# Side-chain swaps in an antibody against a phage tail assembly protein

Our target is a phage tail assembly protein. The site we are looking at spans helices, strands and loops, and it mixes hydrophobic side chains with charged and polar ones.

Here is the target: MKTVKLDNPITVEGIEVSELTFRPVKVRDCLAMERAGSSDFEKEVGLIANLASVTKETILELYFADYMKIQEELKVFFPPVTQRT

And here is our starting binder, an antibody Fv: VH: QVQLQESGPGLVKPSQTLSLTCSFSGFSLTKAENAVGWIRQPSGKGLEWLAHIFSGDTKAYNPSLKSRLTISKDTSKNQVSLKITSVTAADTAVYFCARINREIFAFDSWGQGTLVTVSS VL: DIQMTQSTSSLSASVGDRVTITCRASQSVGEHVNWYQQKPGKAVKLLIYWIDVLHSGVPSRFSGSGSGTDYTLTISSLQQEDFATYFCQQHLGYGSTFGQGTKLEIK

The predicted pose of the binder on its target:
Amino acid sequence: MKTVKLDNPITVEGIEVSELTFRPVKVRDCLAMERAGSSDFEKEVGLIANLASVTKETILELYFADYMKIQEELKVFFPPVTQRT
Amino acid sequence: QVQLQESGPGLVKPSQTLSLTCSFSGFSLTKAENAVGWIRQPSGKGLEWLAHIFSGDTKAYNPSLKSRLTISKDTSKNQVSLKITSVTAADTAVYFCARINREIFAFDSWGQGTLVTVSS
Amino acid sequence: DIQMTQSTSSLSASVGDRVTITCRASQSVGEHVNWYQQKPGKAVKLLIYWIDVLHSGVPSRFSGSGSGTDYTLTISSLQQEDFATYFCQQHLGYGSTFGQGTKLEIK
Repeated sequence: MKTVKLDNPITVEGIEVSELTFRPVKVRDCLAMERAGSSDFEKEVGLIANLASVTKETILELYFADYMKIQEELKVFFPPVTQRT
Repeated sequence: QVQLQESGPGLVKPSQTLSLTCSFSGFSLTKAENAVGWIRQPSGKGLEWLAHIFSGDTKAYNPSLKSRLTISKDTSKNQVSLKITSVTAADTAVYFCARINREIFAFDSWGQGTLVTVSS
Repeated sequence: DIQMTQSTSSLSASVGDRVTITCRASQSVGEHVNWYQQKPGKAVKLLIYWIDVLHSGVPSRFSGSGSGTDYTLTISSLQQEDFATYFCQQHLGYGSTFGQGTKLEIK
């Protein structure tokens, strides 16, 4: 499990939260992500929400700087963009 | 083997503070994958989540009861405590503690529960 | 607050029956739906997590499913030991809500 401290706490169901903890990704999460949205960003938000056991709406309330910290900590879960060469 | 056991006063008078202790074995709150929660069940009624405490300092409380609840832990003793202030007859219930498996976010092991009656 | 509603408080059934218990969330909860079994005098038992994943040691006659905000627990061939009360639960990482429970009784 990985924990990310938030510089900008958010409110989750009436509780102020200053960190999010993410479970390890399983292959089933990757399959669910394929159906979570129409864009790569929407799919990523859905995956991050599942790993932290929060709603997508909760992830959307993050300041973008904190979202980038989450992306950096979890970037191994998102394959690189396929070839451009 | 994961085991949890609740202990409490059995009988509490209205307006007093109810104190409960969960003693557990087979896991540790030093590990991030573990948390402990409290759930209650009035006679003939459903389950109501009260609070849980994580391996770090983070706590979560049922918003409708938050002003009356205090959860705490003693990691070295494998114990979690819950206090409920200003009790009324509505607080009469069986109280359970349970392990939260944070890898699946479920209560995967429960104590047998302890009955607390609030009565004059 | 997210509410979980089990509209049926009790069901009567016979050994061998197929039984379906339903649960509705007041809003989307993603995959964060669990099912529990409670018997008198015994500890509450986790049956299913993430809508449809059987917990270790749970017999394969139990299954879960979900569509939209509607979730079901199914017992494909009821056994004597399955007469109990069943609760659905949403468990987002900082809060939890249970359904009211559905008691499954011998007909």

Every structure and binding outcome here is computed rather than measured. Binder residues carry H: or L: for the heavy or light chain, target residues have no prefix, and numbering is sequential along each chain.

At the outset, L:Y94 lies against V12, V17, L20 and V54. L:E31 and L:D52 form salt bridges with R28, while CDR-H3 reaches M1, T21, A52 and S53. Each candidate is built on, and compared with, the best design so far, which we call the reference.

## H:Y61A + L:E31G + L:Y94H

In this candidate, the binder's predicted hold on the target is weaker. The swaps remove a faint contact with I15, the L:E31 salt bridge and the tyrosine on the hydrophobic patch. The model cannot place the variant reliably, so we cannot tell which loss matters.

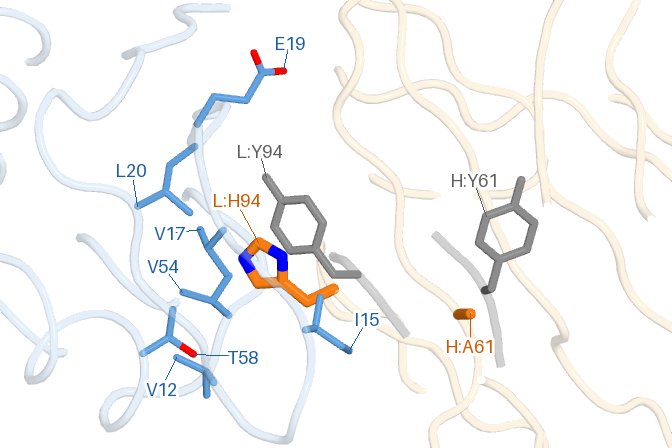
L:Y94H and H:Y61A near V12, I15, V17 and V54, with old side chains gray, new ones orange and target residues blue. These views use one predicted model apiece and draw its polar contacts as dashes; the discussion ignores those that don't recur across predictions.

## H:F105M + L:Y94F

Once these swaps are made, the modelled interaction is greatly strengthened. Without its hydroxyl, L:F94 gives up the hydrogen bond to the E19 backbone. It leaves L20, picks up I15 and E13, and bonds to E13 through its own backbone. H:M105 keeps S53 but releases A52, and L:H32 and L:H91 lose hydrogen bonds to S53.

A purely hydrophobic ring may suit the patch better, though we cannot separate the two swaps. Both go forward in the new reference.

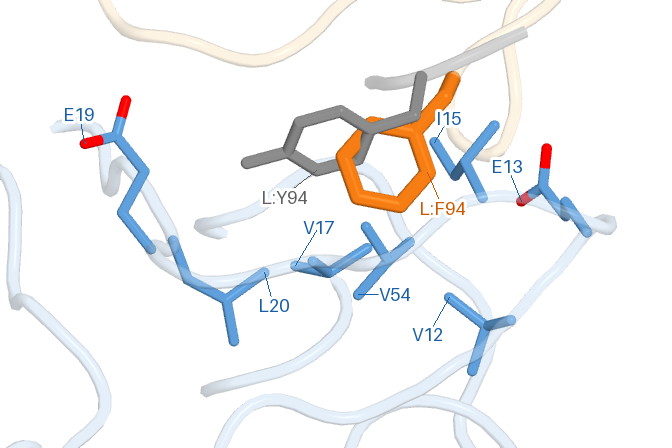
L:Y94F among V12, E13, I15, V17, E19 and V54.

## H:A32L + H:E103L + L:G93A

This candidate is expected to gain affinity. H:L32 rests on M1, which alanine only grazed, and H:L103 replaces an acid against that same methionine. L:A93 keeps the backbone hydrogen bond with S53 and adds packing there. Nearby, the contacts of CDR-L1 with N50 rearrange. Better nonpolar contact plausibly helps, and we carry all three swaps forward.

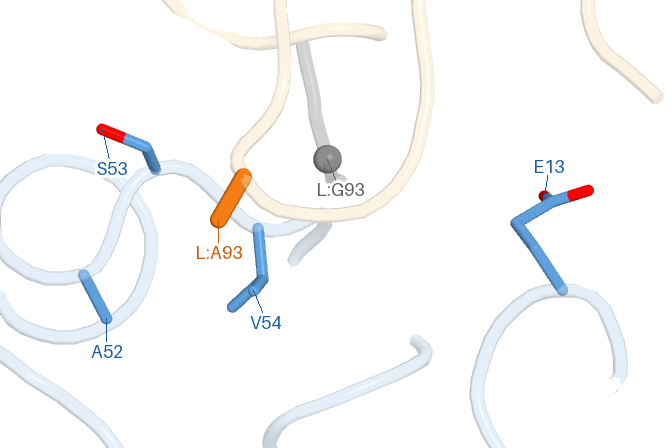
L:G93A beside E13, A52, S53 and V54.

## L:G30A + L:E31Y + L:V53Q

Predicted binding after these swaps: sharply reduced. In the current reference, L:E31 pairs with R23. Tyrosine trades that salt bridge for a hydrogen bond to D29 and contact with the target's A32. L:Q53 now bonds to R28, but the L:D52 salt bridge to R28 disappears, while L:A30 remains peripheral. Neutral hydrogen bonds seem a poor exchange for these charge pairs.

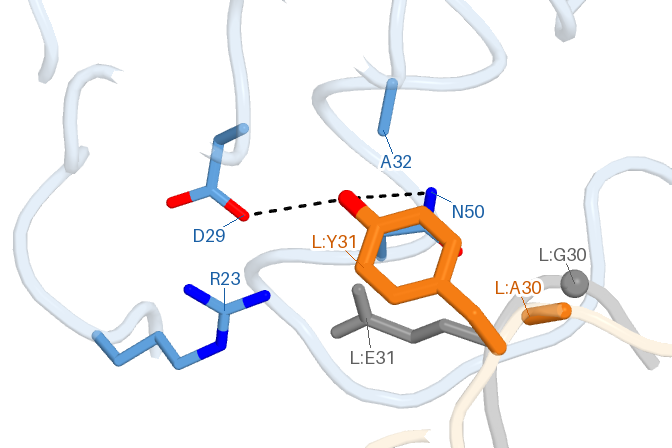
L:E31Y and L:G30A with the target's R23, D29, A32 and N50.

## H:R102Y + H:L103D + L:E31H

Swapped into the reference, these changes severely impair computed binding. H:R102 had covered M1 and T21, H:L103 had covered M1, and L:E31 had paired with R23. No dependable structure emerges, so we can only suspect that an aspartate beside methionine, or the missing light-chain acid, contributes.

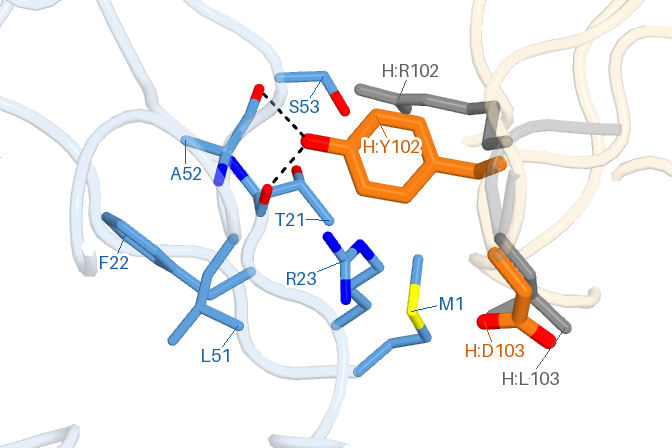
H:R102Y and H:L103D near M1, T21, R23 and A52.

## H:F107L + L:E31L + L:F94Y

This candidate shows reduced binding in the prediction. L:L31 still touches N50 but cannot pair with R23, and L:D52 loses R28. Tyrosine at L:94 regains its bond to the E19 backbone and meets I15, while leaving V12 and L20. Neither residue at H:107 makes lasting contact with the target. New hydrogen bonds from H:T58 and L:D1 apparently fail to compensate.

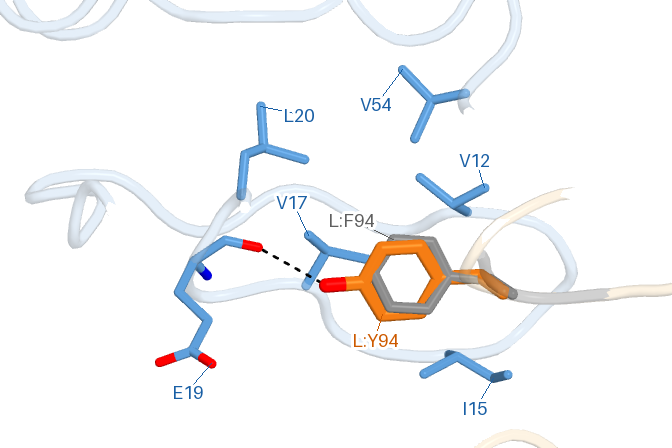
L:F94Y among V12, I15, V17, E19, L20 and V54.

## H:E33R + L:S28Y + L:L92S

Here the binder's modelled hold is much weaker. H:E33 and L:S28 only skim the target, whereas L:L92 sits against S53 and V54. A small polar serine could forfeit that packing, but the variant's placement is too uncertain to single it out.

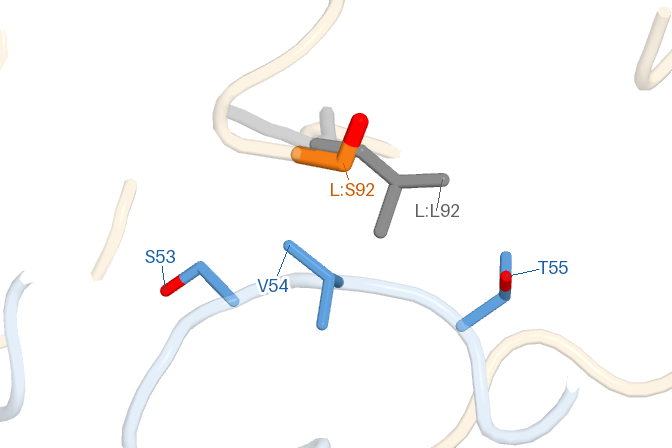
L:L92S beside S53, V54 and T55.

## L:E31H + L:F94W

With these swaps made, the predicted interaction is badly undermined. Histidine lacks the negative charge that paired with R23, and tryptophan may be too bulky for the space among V12, V17, L20 and V54. Both ideas are inferences, since no trustworthy arrangement of the complex is found.

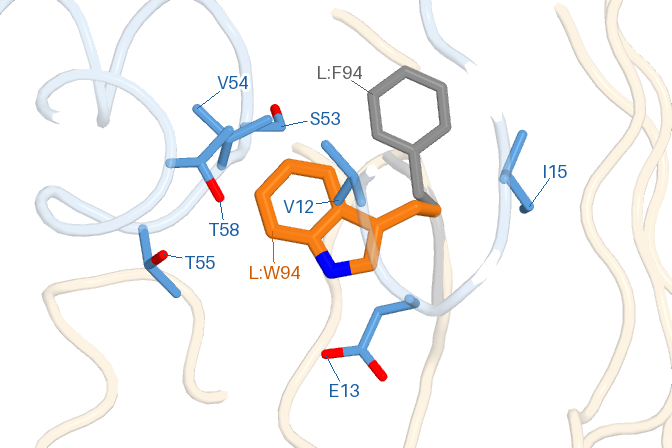
L:F94W, laid onto the earlier design's pose, near V12, E13, I15 and V54.

## H:A60L + H:M105N

We expect this candidate to lose a great deal of affinity. H:L60 just brushes I15, as alanine did. H:N105 replaces packing on S53 with a hydrogen bond, while H:K66 and L:H32 lose their bonds to the backbones of G14 and N50. An amide must shed water to enter an interface, and its new bond may not repay that cost.

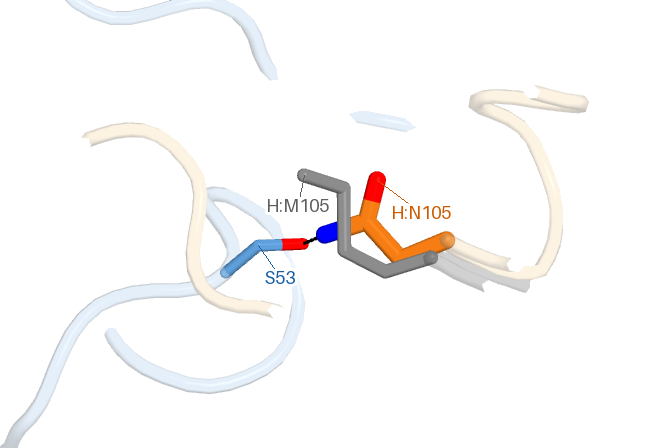
H:M105N next to S53.

## H:M105L + L:Q27N + L:G30Q

Computed binding after these swaps: greatly reduced. Leucine still meets S53, L:N27 loses a faint touch on T55, and L:Q30 makes only glancing contacts. The clearer changes are next door, where L:E31 loses its R23 salt bridge and L:H32 its packing on N50. Replacing a flexible glycine may disturb this loop.

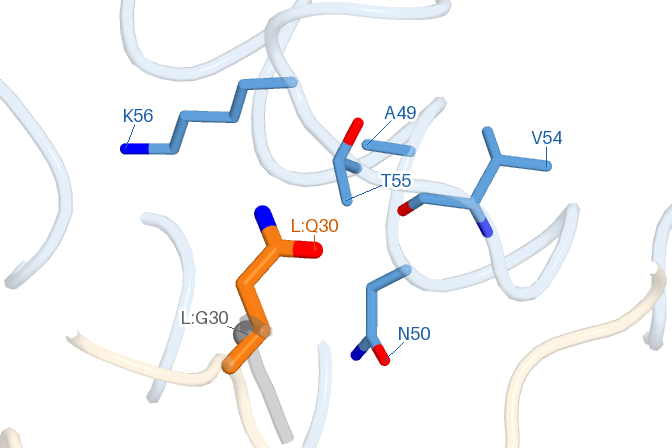
L:G30Q near A49, N50, V54, T55 and K56.

## H:T58S + L:L92I

Placed in the reference, this pair impairs predicted binding. H:S58 gains a hydrogen bond to E19, and L:I92 retains S53 and V54. Around them, L:H32 shifts its bond from the N50 backbone to that of V54, L:A93 loses packing on S53, and H:K66 releases G14. With gains and losses mixed, the contacts offer no clear cause.

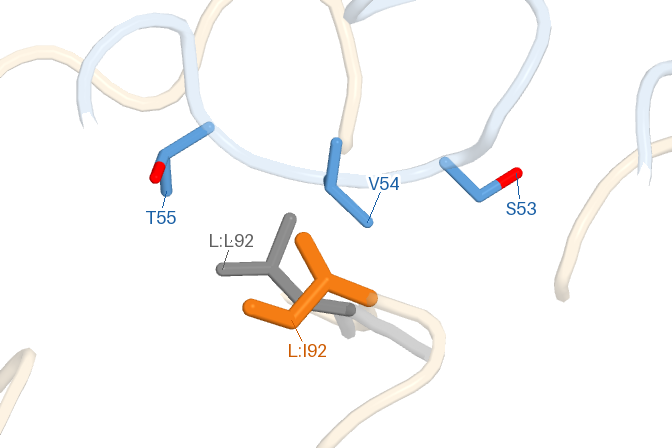
L:L92I beside S53, V54 and T55.

## H:E33L

This variant shows reduced binding in the model. Glutamate and leucine both hardly reach M1, but the neighbouring H:L32 now loses its packing there. So H:E33 may matter indirectly, by helping to position its loop.

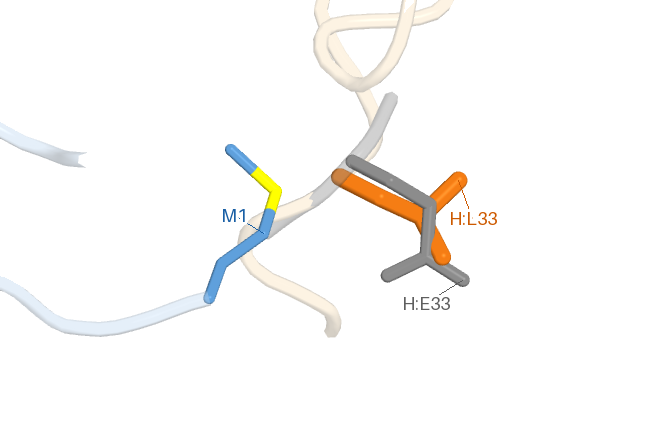
H:E33L near M1.

## H:L32E

In this candidate, the binder's predicted hold is stronger. Glutamate keeps the contact with M1 and adds a hydrogen bond to T3. Notice that its methylene groups can pack while its carboxylate accepts hydrogen bonds, a combination that probably suits this partly polar spot. This becomes our reference.

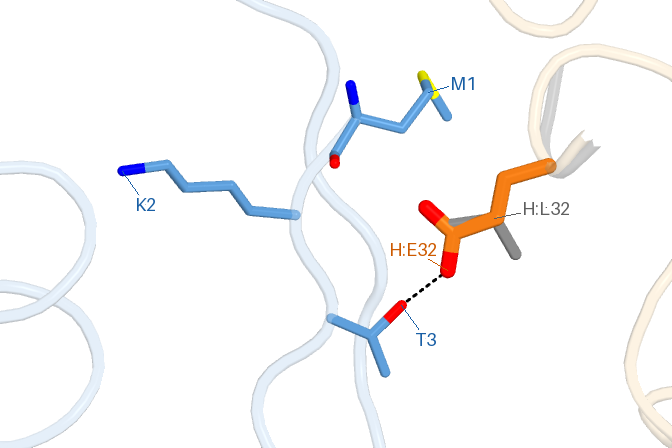
H:L32E beside M1, K2 and T3.

## H:E32Y + H:E33L + L:E31T

Once these three glutamates are replaced, the computed interaction is severely weakened. We remove the side chains that bonded to T3 and paired with R23, and we repeat H:E33L, which was unfavourable alone. The model settles on no reliable complex, leaving the new contacts unknown.

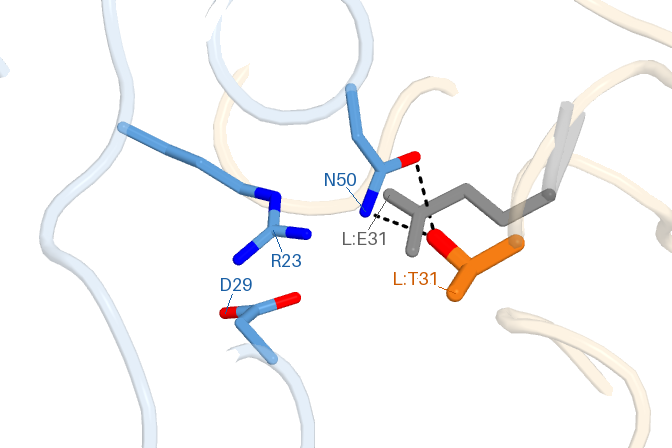
L:E31T near R23, D29 and N50.

## L:H32N

This variant is predicted to lose affinity. Histidine bonds to the N50 backbone and lies against N50 and S53, whereas asparagine only skims these residues and V54. Both side chains can form hydrogen bonds, so the ring's reach and flat surface probably make the difference.

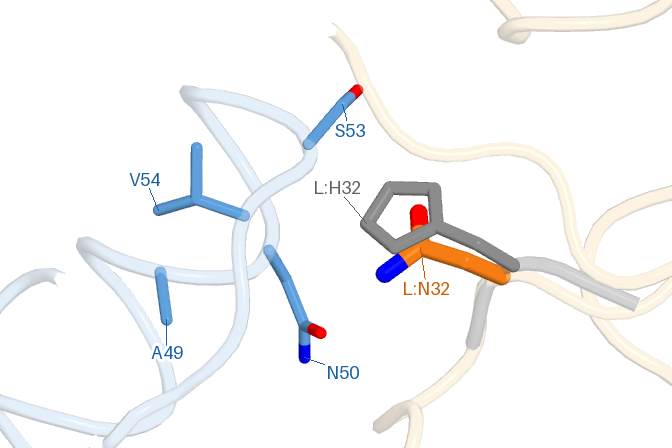
L:H32N with A49, N50, S53 and V54.

## H:A60G + L:E31Y + L:F94S

Modelled binding after these swaps: much reduced. L:F94 had spanned V12, I15, V17, L20 and V54, and serine scarcely reaches I15. L:Y31 offers hydrogen bonds to R23 and D29 in place of the salt bridge, and H:G60 loses a marginal contact. Vacating the hydrophobic patch is a likely contributor.

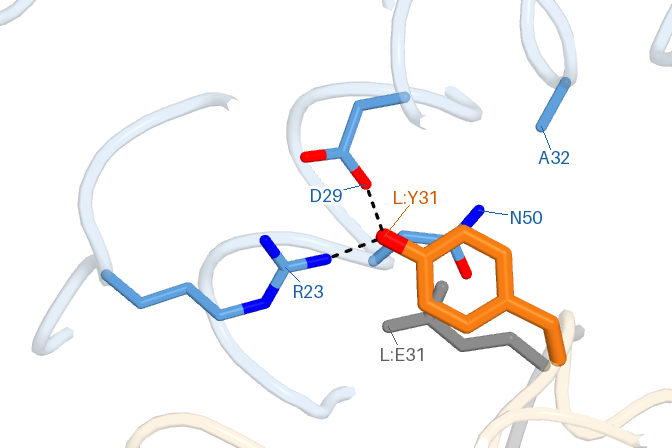
L:E31Y with the target's R23, D29, A32 and N50.

## H:T58R + H:A60I + L:F94E

Introduced into the reference, these swaps strongly impair predicted binding. L:E94 retains only I15 from the patch and brings a charge to a nonpolar surface, which is probably costly. H:R58 merely brushes E19 without forming a salt bridge, and H:I60 finds no stable contact.

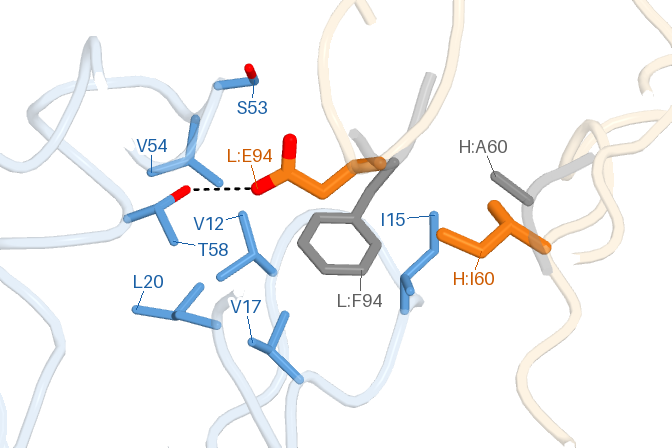
L:F94E and H:A60I near V12, I15, V17, L20 and V54.

## H:K59T

This candidate shows essentially unchanged binding in the prediction. Lysine and threonine each just graze I15, suggesting that neither contributes much. We keep the existing reference.

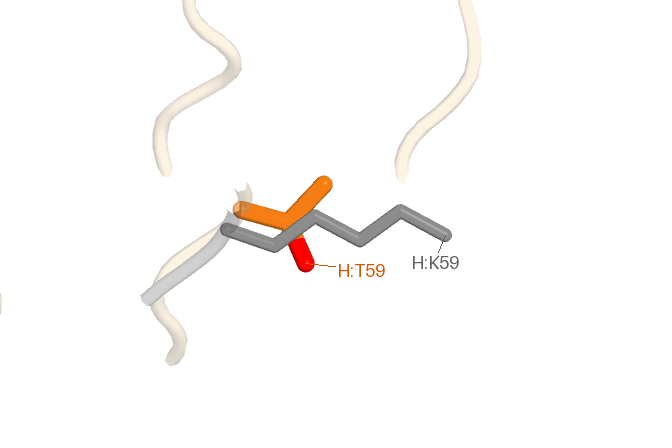
H:K59T, with no target residue close enough to be drawn.

## H:A32E + H:E103L + H:F105M + L:G93A + L:Y94F

The best design overall is the reference established by H:L32E. It differs from the start by these five swaps and is predicted to bind far better.

Here is its sequence: VH: QVQLQESGPGLVKPSQTLSLTCSFSGFSLTKEENAVGWIRQPSGKGLEWLAHIFSGDTKAYNPSLKSRLTISKDTSKNQVSLKITSVTAADTAVYFCARINRLIMAFDSWGQGTLVTVSS VL: DIQMTQSTSSLSASVGDRVTITCRASQSVGEHVNWYQQKPGKAVKLLIYWIDVLHSGVPSRFSGSGSGTDYTLTISSLQQEDFATYFCQQHLAFGSTFGQGTKLEIK

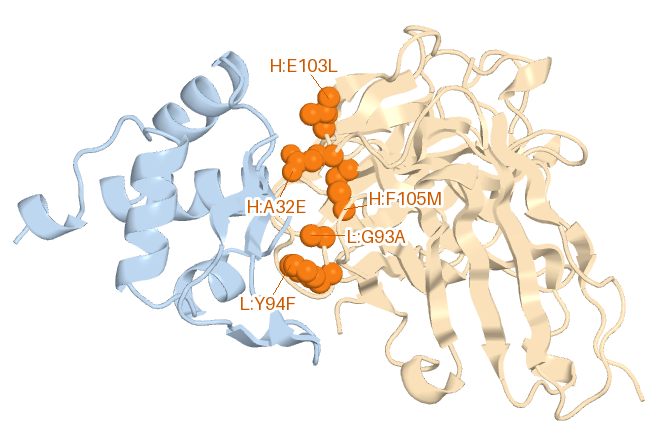
The whole final complex, with the target pale blue, the binder pale orange and side chains that differ from the start as orange spheres.

So what does this target want? The predictions favour phenylalanine at L:94, against V12, I15, V17, L20 and V54. They favour nonpolar packing around S53 from L:L92, L:A93 and H:M105, with the histidine ring of L:H32 reaching N50.

At the basic patch, they favour acids at L:31 and L:52 to pair with R23 and R28, and L:W50 lying along R23, K26 and R28. At the target's N terminus, H:R102 and H:L103 cover M1, while glutamate at H:32 both packs there and bonds to T3.

The predictions argue against small, charged or oversized residues at L:94, against removing the acid at L:31, and against trading packing near S53 for short polar side chains. Even similar residues at L:92 and H:105 deserve caution. Those lessons come from combined swaps, so they are less certain. The preferences that single swaps support are glutamate over leucine at both H:32 and H:33, and histidine over asparagine at L:32.